Researcher: Our target is an SHSP domain-containing protein from Bacteria division TA06, and the binder is an antibody Fv, one heavy-chain and one light-chain variable domain. How does the starting design sit? Residues are numbered sequentially along each chain.

Target sequence: MERDDILDDVNRMRNEVEALFEDFFRFQHSLALAGGHVWRPSADCYETKAHIVIIMELAGVAAEDVEVFASARALTVRGTRRDLTPRERHRNYHKMEINFGDFEQVIPFWCSVDIDDLETSLDRGILTIRMPKEGSRPQPRTIDIE

Starting design: VH: QVQLQHSGGGLEQPGGSLRISCAASGFSVKQGGFSWVRQAPGKGLQWVSTIGNVGNPKHYADSVRGRFTVSRDTSKNMVYLQMNSLRVEDTALYYCVKQDFGLDFWGQGTLVTVSS VL: DIQMTQSPATLSVSPGETVTLSCRASQSISRHLAWYRHKAGQAPMILVSGASNLASGAPARFSGSGYGTEFTLTITSLQSEDFAVYYCLQYYSYPYTFGQGTKVEVK

The two are predicted to dock like this:
């Protein structure tokens, strides 16, 4: 193996780590500046023999207001929950905990996944994202998701 | 390396049909949404259509609704804009754009000319 | 529909100057505002998203600010490639709408 190949691998890994830190720092910085304008949805991650599955609570979020992105390292979900609170002349709040506005969640992968075959669904406010693990099964037939 | 390659542009008559295409390489068209944006000669940018990636919601500018259809073909890793009932005012350079809350990555565009 | 109004329409400046471009939305779009530079013969290039987030690959001399209805793009130390048309885009609600553009040209 040539020395240039090893140096290229090391440089690629460093760049990937730096990119992840920049994303994490930007997200944390955004939360601090916004004071709650960017909220983080609750999510569970689990795996089966063949898949990685992510389930996320997005009550009140329309499909057109959420987008899902995957890289080799992580899954990102971004969107906005629009404030649909009824318009009232006067409101006296006694409890106020529901987050509205922009949200973002980043979930690092713990194993290699086939991000080219990701499937998503949003049903009754639950976003489900499913990705095959790399090498766990033959490439499935392509399914139109439109 | 991430690329969006356009094809399918050309000359058409009013009332005609044309399908323009955008081939993705370096990533899957299942990831994120896609938009079409156009620029008519001497005009600014105009958003035309979007297809989202969660449930494939589709949206259209009023000027093209009912005439244009956006779609995605995951087997060929392509995004399409089917343009029917073409009008002279549809003449423009059409861009395919990968969407990440904003229009982040643009193809080079394909020219569609509609004239008698 | 949300209308986006850019000002000025044209700006004549010298290389190395610092300029500020403005974009106003007809109703609140929160921070769902992006800025683009469009050089003739090339695809538009995103500079800023989320009103203030510098896009990956965009030069550090660009910065954006604003929330709600008033937004600005600042370009420090203009370079030769910055003489172009600049667009703002709201992506808060459909239909997405661009401003009419600001042309930055050499004095």
């Amino acid at each position: 193996m040539e020395r240039d190949d090893i140096l290229d691998d090391v440089n690629r890994m460093r760049n990937e780590v730096e990119a992840l830190f920049e994303d994490f720092f930007r997200f944390q910085h955004s939360l601090a500046l916004a004071g709650g304008h960017v909220w983080r949805p609750s999510a569970d991650c689990y795996e089966t023999k063949a898949h990685i599955v992510i389930i996320m609570e997005l009550a009140g979020v329309a499909a057109e207001d959420v987008e899902v992105f995957a890289s080799a390292r992580a899954l990102t979900v971004r969107g906005t929950r629009r404030d649909l609170t009824p318009r009232e002349r006067h409101r006296n709040y006694h409890k106020m905990e529901i987050n509205f506005g922009d949200f973002e969640q980043v979930i690092p992968f713990w194993c290699s996944v086939d991000i080219d075959d990701l499937e998503t669904s949003l049903d009754r406010g639950i976003l489900t994202i499913r990705m095959p693990k790399e090498g766990s099964r033959p490439q499935p037939r392509t399914i139109d998701i439109e | 390396q991430v690329q969006l390659q356009h094809s399918g542009g050309g000359l058409e008559q009013p009332g005609g049909s044309l399908r323009i295409s955008c081939a993705a390489s370096g990533f899957s068209v299942k990831q994120g949404g896609f938009s079409w944006v156009r620029q008519a000669p001497g005009k600014g940018l105009q958003w035309v259509s979007t297809i989202g990636n969660v449930g494939n919601p589709k949206h259209y500018a009023d000027s093209v609704r009912g005439r244009f259809t956006v779609s995605r073909d995951t087997s060929k890793n392509m995004v399409y804009l089917q343009m029917n009932s073409l009008r002279v005012e549809d003449t423009a350079l059409y861009y395919c754009v990968k969407q990440d809350f904003g229009l982040d990555f643009w193809g080079q565009g394909t020219l569609v000319t509609v004239s008698s | 529909d949300i209308q986006m109004t850019q000002s000025p329409a044209t700006l004549s400046v010298s290389p190395g100057e610092t300029v500020t471009l403005s974009c106003r939305a007809s109703q609140s779009i929160s921070r769902h505002l992006a800025w683009y530079r469009h050089k003739a013969g090339q695809a538009p290039m995103i500079l800023v998203s989320g009103a203030s987030n510098l896009a990956s690959g965009a030069p550090a001399r660009f910065s954006g600010s604003g929330y709600g209805t008033e937004f600005t793009l600042t370009i420090t130390s203009l370079q030769s490639e910055d003489f172009a048309v600049y667009y703002c885009l709201q992506y808060y609600s459909y239909p997405y709408t661009f401003g009419q553009g600001t042309k930055v040209e050499v004095k």

Modeller: Mostly through its heavy chain. In CDR-H1, heavy-chain G32 pairs backbone to backbone with the target's V68, while Q31 reaches the backbone of the target's A70 and I115. In CDR-H2, V54 packs on the target's V66 and L127, and P57 covers A63 and E64. In CDR-H3, F101 packs around E67, R78 and G79, while D100 forms a salt bridge with R78 but also lies close to E67, a like charge. The light chain adds R31 and H32, both at the target's D102. All of this, contacts and binding effects alike, is computed from modelled structures; none of it has been measured.

Researcher: Take heavy-chain G55->N in CDR-H2. What happens?

Modeller: The variant is a better predicted binder, so N55 joins the working design. G55 only grazes the target's T120. N55 packs on the target's A63 and L122, and its side chain hydrogen-bonds to the backbone of L122. The likely reason is simple: glycine has no side chain to offer, whereas asparagine brings a small polar one.

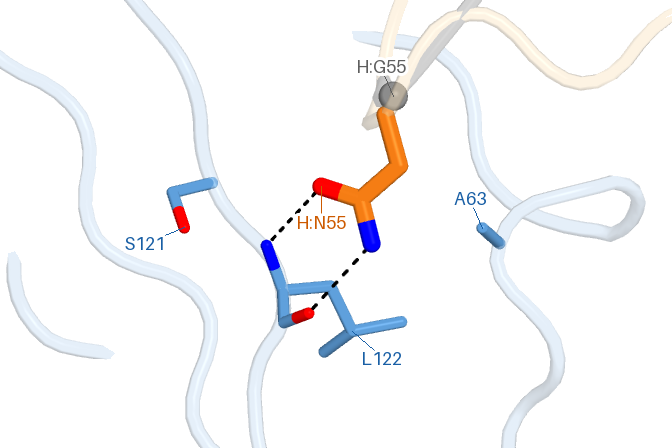
Heavy-chain G55->N beside the target's A63, S121 and L122, with the old side chain gray, the new one orange and the target's residues blue. Only one of the repeated predictions is pictured each time, with dashes for its possible hydrogen bonds; the text goes by what most predictions agree on, which may be fewer bonds.

Researcher: Two positions along the same loop, what does heavy-chain P57->A do?

Modeller: It makes a poorer predicted binder, and P57 stays. P57 packs on the target's A63 and E64, at the edge of the site; A57 has only slight contact with either. Nearby, heavy-chain V54 picks up A63 but loses L127. Alanine is smaller than proline, so it probably covers less of this surface.

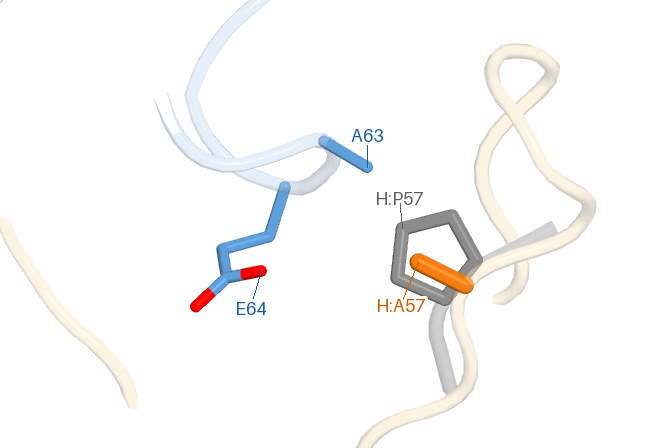
Heavy-chain P57->A beside the target's A63 and E64.

Researcher: In CDR-H1, how about heavy-chain S28->N?

Modeller: Computed binding hardly moves, so the working design keeps S28. Serine's side chain hydrogen-bonds to the backbone of the target's D116 and packs against that loop residue, and asparagine does both as well. One small polar group seems to stand in for another here.

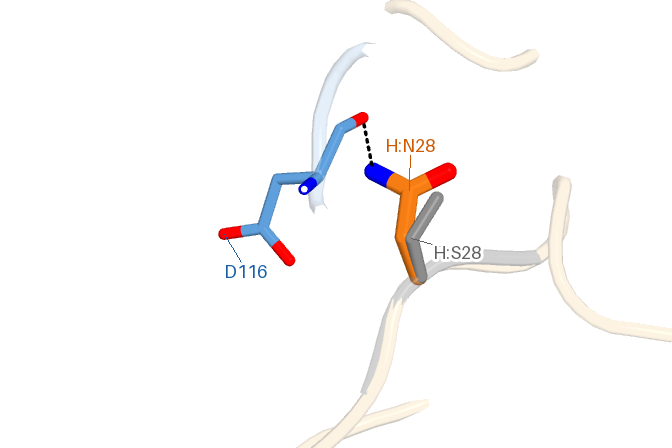
Heavy-chain S28->N beside the target's D116, with the old binder laid onto the new pose.

Researcher: The next variant carries two edits, heavy-chain Q31->N in CDR-H1 and D100->I in CDR-H3. How does the pair fare?

Modeller: Together they give a better predicted binder, and both are carried forward. Q31 hydrogen-bonds to the backbone of the target's A70 and I115; N31 keeps the bond to A70, gives up I115 and packs on F69 as well as A70. D100 packs on F69 and holds a salt bridge with R78; I100 keeps only the packing. Losing a negative charge close to the target's E67 may outweigh the lost salt bridge, but with the edits made together, neither can claim the gain. Around them, light-chain S30 gains a hydrogen bond to D102, while heavy-chain F101 swaps G79 for T76.

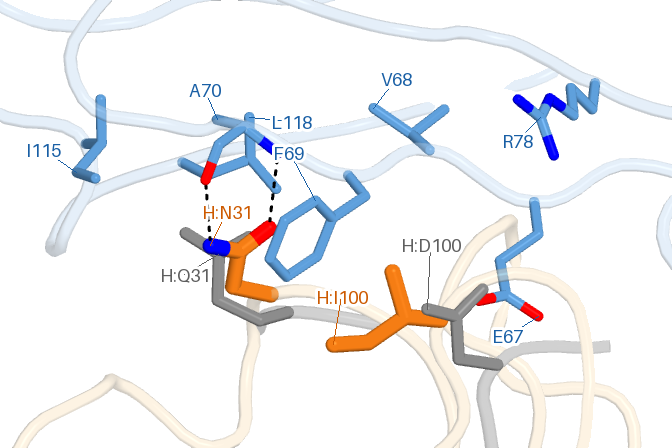
Heavy-chain Q31->N and D100->I beside the target's E67, V68, F69, A70, R78, I115 and L118.

Researcher: Does heavy-chain S28->N behave differently on this new working design?

Modeller: No, the prediction is again about level, and S28 remains. The modelled pose shifts somewhat, yet either side chain hydrogen-bonds to the backbone of the target's D116 and packs on it. That fits the earlier reading that the two small polar residues are interchangeable here.

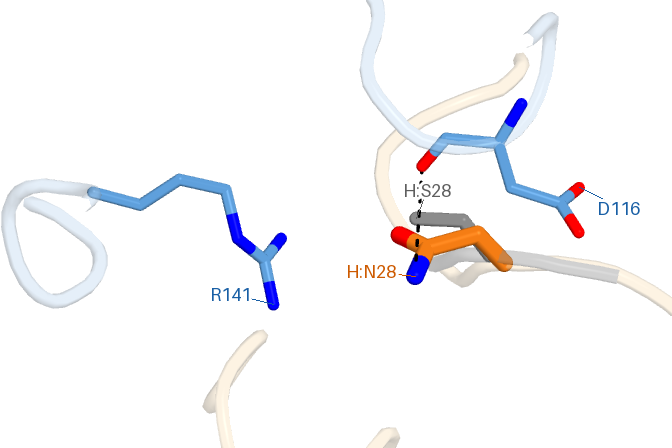
Heavy-chain S28->N beside the target's D116 and R141, with the old binder laid onto the new pose.

Researcher: Over on the light chain, what comes of Y96->W in CDR-L3?

Modeller: There is no real change in computed binding, and Y96 stays. Neither aromatic ring has a lasting contact with the target, which probably explains why the swap matters so little. Light-chain S30 does lose its hydrogen bond to the target's D102, without a visible penalty in the prediction.

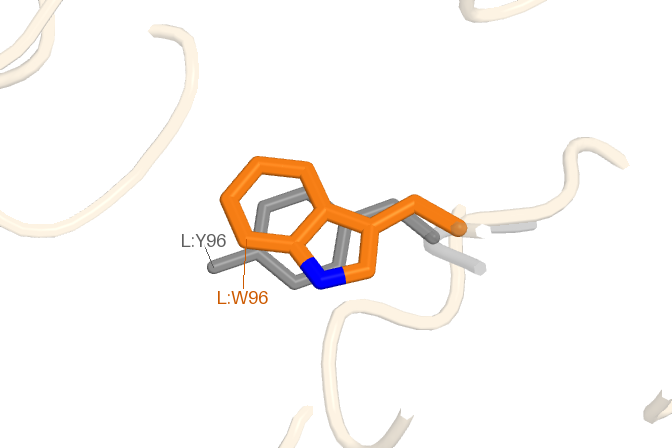
Light-chain Y96->W, where no target residue is close enough to be drawn.

Researcher: Back in CDR-H1, what if heavy-chain N31->F puts an aromatic ring at that position?

Modeller: Predicted binding collapses: this is a far poorer variant, and N31 is kept. N31 packs on the target's F69 and A70 and hydrogen-bonds to the backbone of A70. With F31, the modelling no longer settles on a trustworthy complex, so there are no new contacts to read. Phenylalanine is much larger and cannot make that side-chain hydrogen bond, which may be why the site does not accept it.

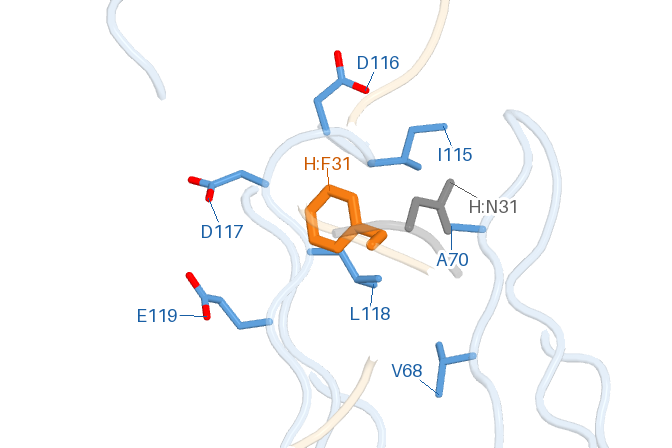
Heavy-chain N31->F beside the target's V68, A70, I115, D116, D117, L118 and E119, with the variant laid onto the earlier design's pose.

Researcher: And heavy-chain N55->R, at the CDR-H2 position that was glycine at the start?

Modeller: Computed binding goes down sharply, so N55 holds its place. Asparagine packs on the target's A63 and L122 and hydrogen-bonds to the backbone of L122. For R55 the models give no dependable placement of the antibody. A long, positively charged side chain probably fits poorly against small, nonpolar A63 and greasy L122.

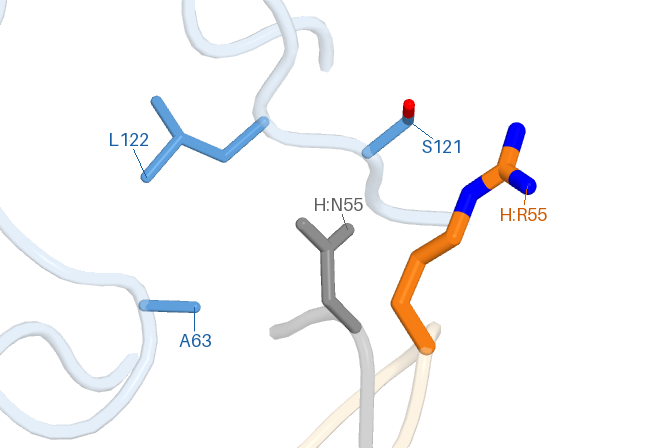
Heavy-chain N55->R beside the target's A63, S121 and L122, with the variant laid onto the earlier design's pose.

Researcher: Next door, what does heavy-chain V54->D do?

Modeller: It is a much poorer predicted binder, and V54 stays. Valine packs on the target's V66 and L127, two nonpolar strand residues. Once aspartate replaces it, the predicted complex loses its definition and no contacts can be trusted. The likely cause is a negative charge placed where the target offers nonpolar side chains.

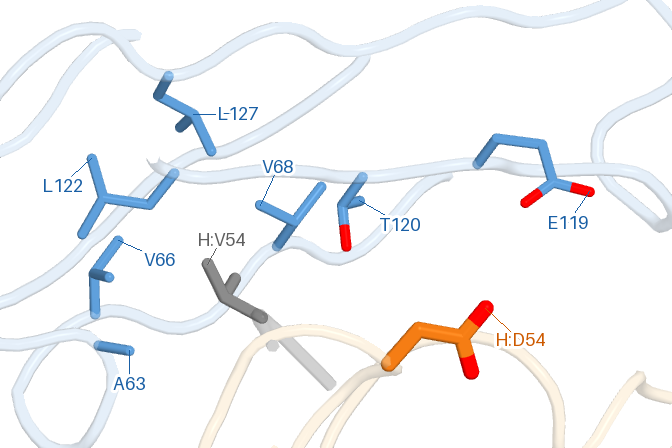
Heavy-chain V54->D beside the target's A63, V66, V68, E119, T120, L122 and L127, with the variant laid onto the earlier design's pose.

Researcher: In CDR-H3, how does heavy-chain F101->Y compare? It adds only a hydroxyl.

Modeller: It is a poorer predicted binder, so F101 remains. F101 packs on the target's E67, F69, T76 and R78, and its backbone hydrogen-bonds to E67. Y101 keeps only the packing on R78. The added polar group may suit this packed position less well than a plain ring.

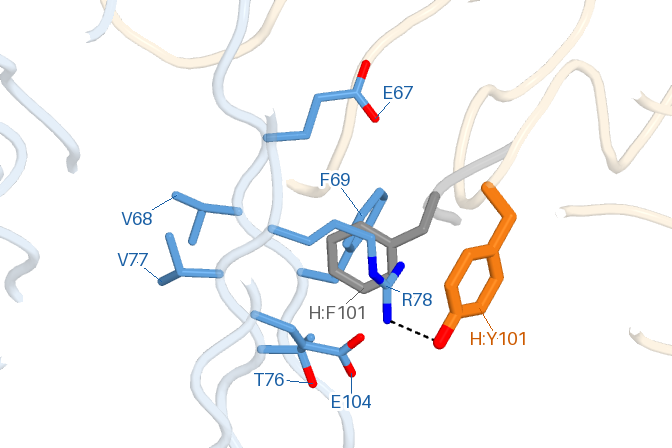
Heavy-chain F101->Y beside the target's E67, V68, F69, T76, V77, R78 and E104.

Researcher: What about heavy-chain K30->L in CDR-H1, which removes a positive charge facing acidic residues?

Modeller: The prediction stays about where it was, and K30 is retained. Lysine forms salt bridges with the target's D117 and E119; leucine merely skims D116 and L118. Perhaps those salt bridges add little overall because charged groups give up contact with water to form them.

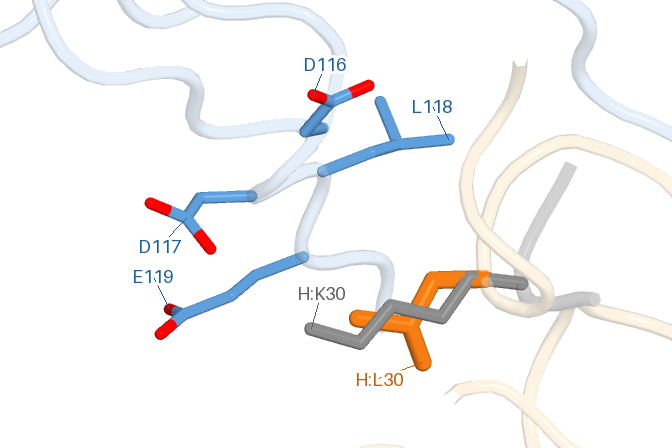
Heavy-chain K30->L beside the target's D116, D117, L118 and E119.

Researcher: And heavy-chain Q99->G in CDR-H3, which strips a side chain away?

Modeller: Computed binding goes up, and G99 enters the working design. Q99 hydrogen-bonds to the target's E67, while G99 has only a trace of contact there. The surroundings rearrange: the backbone of heavy-chain G33 now hydrogen-bonds to E67, I100 packs on E67 instead of F69, and F101 gains D65 while losing F69 and its own backbone bond to E67. Glycine's small size and flexibility may let the loop resettle, though the contacts alone don't prove it.

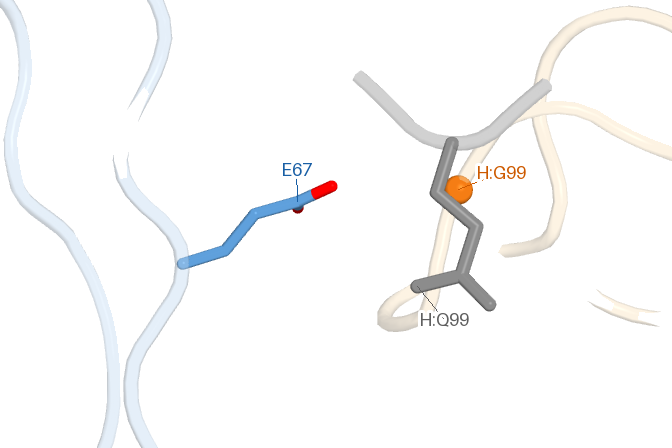
Heavy-chain Q99->G beside the target's E67.

Researcher: On the light chain, does R31->L in CDR-L1 matter?

Modeller: Hardly, as far as the models can tell; the two rank about level, and R31 stays. Arginine's side chain hydrogen-bonds to the backbone of the target's G35 and forms a salt bridge with D102, whereas L31 just brushes D102. As at heavy-chain K30, the charged contact may be largely offset by the cost of leaving water.

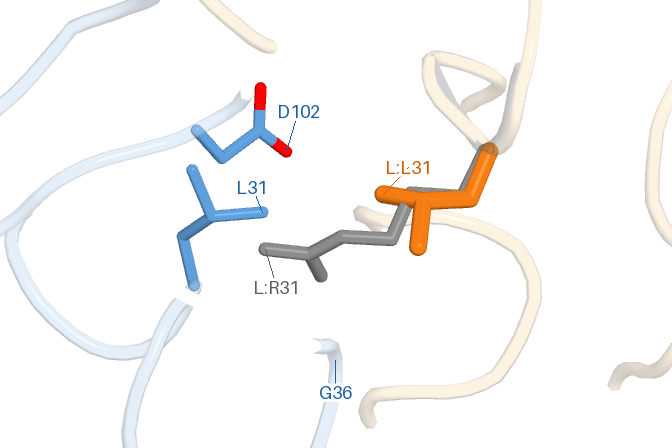
Light-chain R31->L beside the target's own L31, G36 and D102, with the old binder laid onto the new pose.

Researcher: With G99 in place, how does heavy-chain F101->Y do now?

Modeller: Still a poorer predicted binder, so F101 is kept. Here F101 packs on the target's D65, V66, E67 and G79. Y101 packs on D65, R78 and G79, and its side chain gains hydrogen bonds to the backbone of D65 and T80. Those bonds don't rescue it, which again suggests that the position favors a purely nonpolar ring.

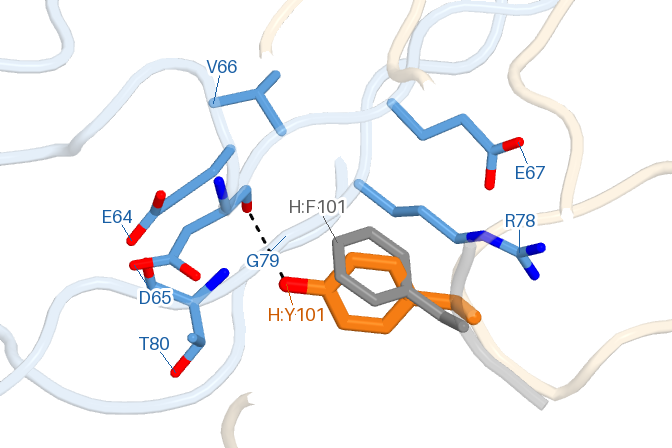
Heavy-chain F101->Y beside the target's E64, D65, V66, E67, R78, G79 and T80.

Researcher: Which design comes out on top overall?

Modeller: The working design as it now stands, with heavy-chain N31, N55, G99 and I100. It is a far better predicted binder than the starting design, and its modelled interface is confident.

Final design: VH: QVQLQHSGGGLEQPGGSLRISCAASGFSVKNGGFSWVRQAPGKGLQWVSTIGNVNNPKHYADSVRGRFTVSRDTSKNMVYLQMNSLRVEDTALYYCVKGIFGLDFWGQGTLVTVSS VL: DIQMTQSPATLSVSPGETVTLSCRASQSISRHLAWYRHKAGQAPMILVSGASNLASGAPARFSGSGYGTEFTLTITSLQSEDFAVYYCLQYYSYPYTFGQGTKVEVK

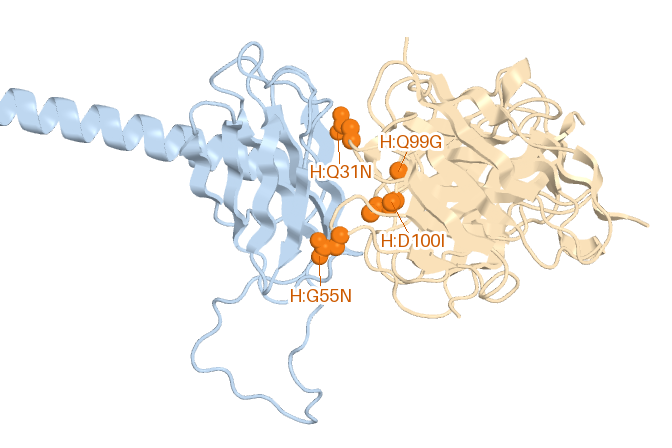
The whole final complex, target pale blue and binder pale orange, with the side chains that differ from the start as orange spheres.

Researcher: So what does this target want from a binder?

Modeller: The predictions favor a heavy chain that follows the target's strands closely. At 54 they favor a nonpolar side chain against V66, V68, L122 and L127, and a negative charge there should be avoided. At 55 a small polar asparagine does better than bare glycine or long, charged arginine. At 57 proline covers A63 and E64 better than alanine. At 31 asparagine suits the backbone of A70 and bulky phenylalanine does not, though asparagine's edge over glutamine is unproven, because it arrived together with I100; the benefit of isoleucine over aspartate at 100 carries the same doubt. In CDR-H3, glycine is favored at 99, and phenylalanine over tyrosine at 101 in both settings tried. Heavy-chain 28 and 30 and light-chain 31 and 96 tolerate the swaps tried, so they look like poor places to seek large predicted gains, even where a salt bridge looks attractive.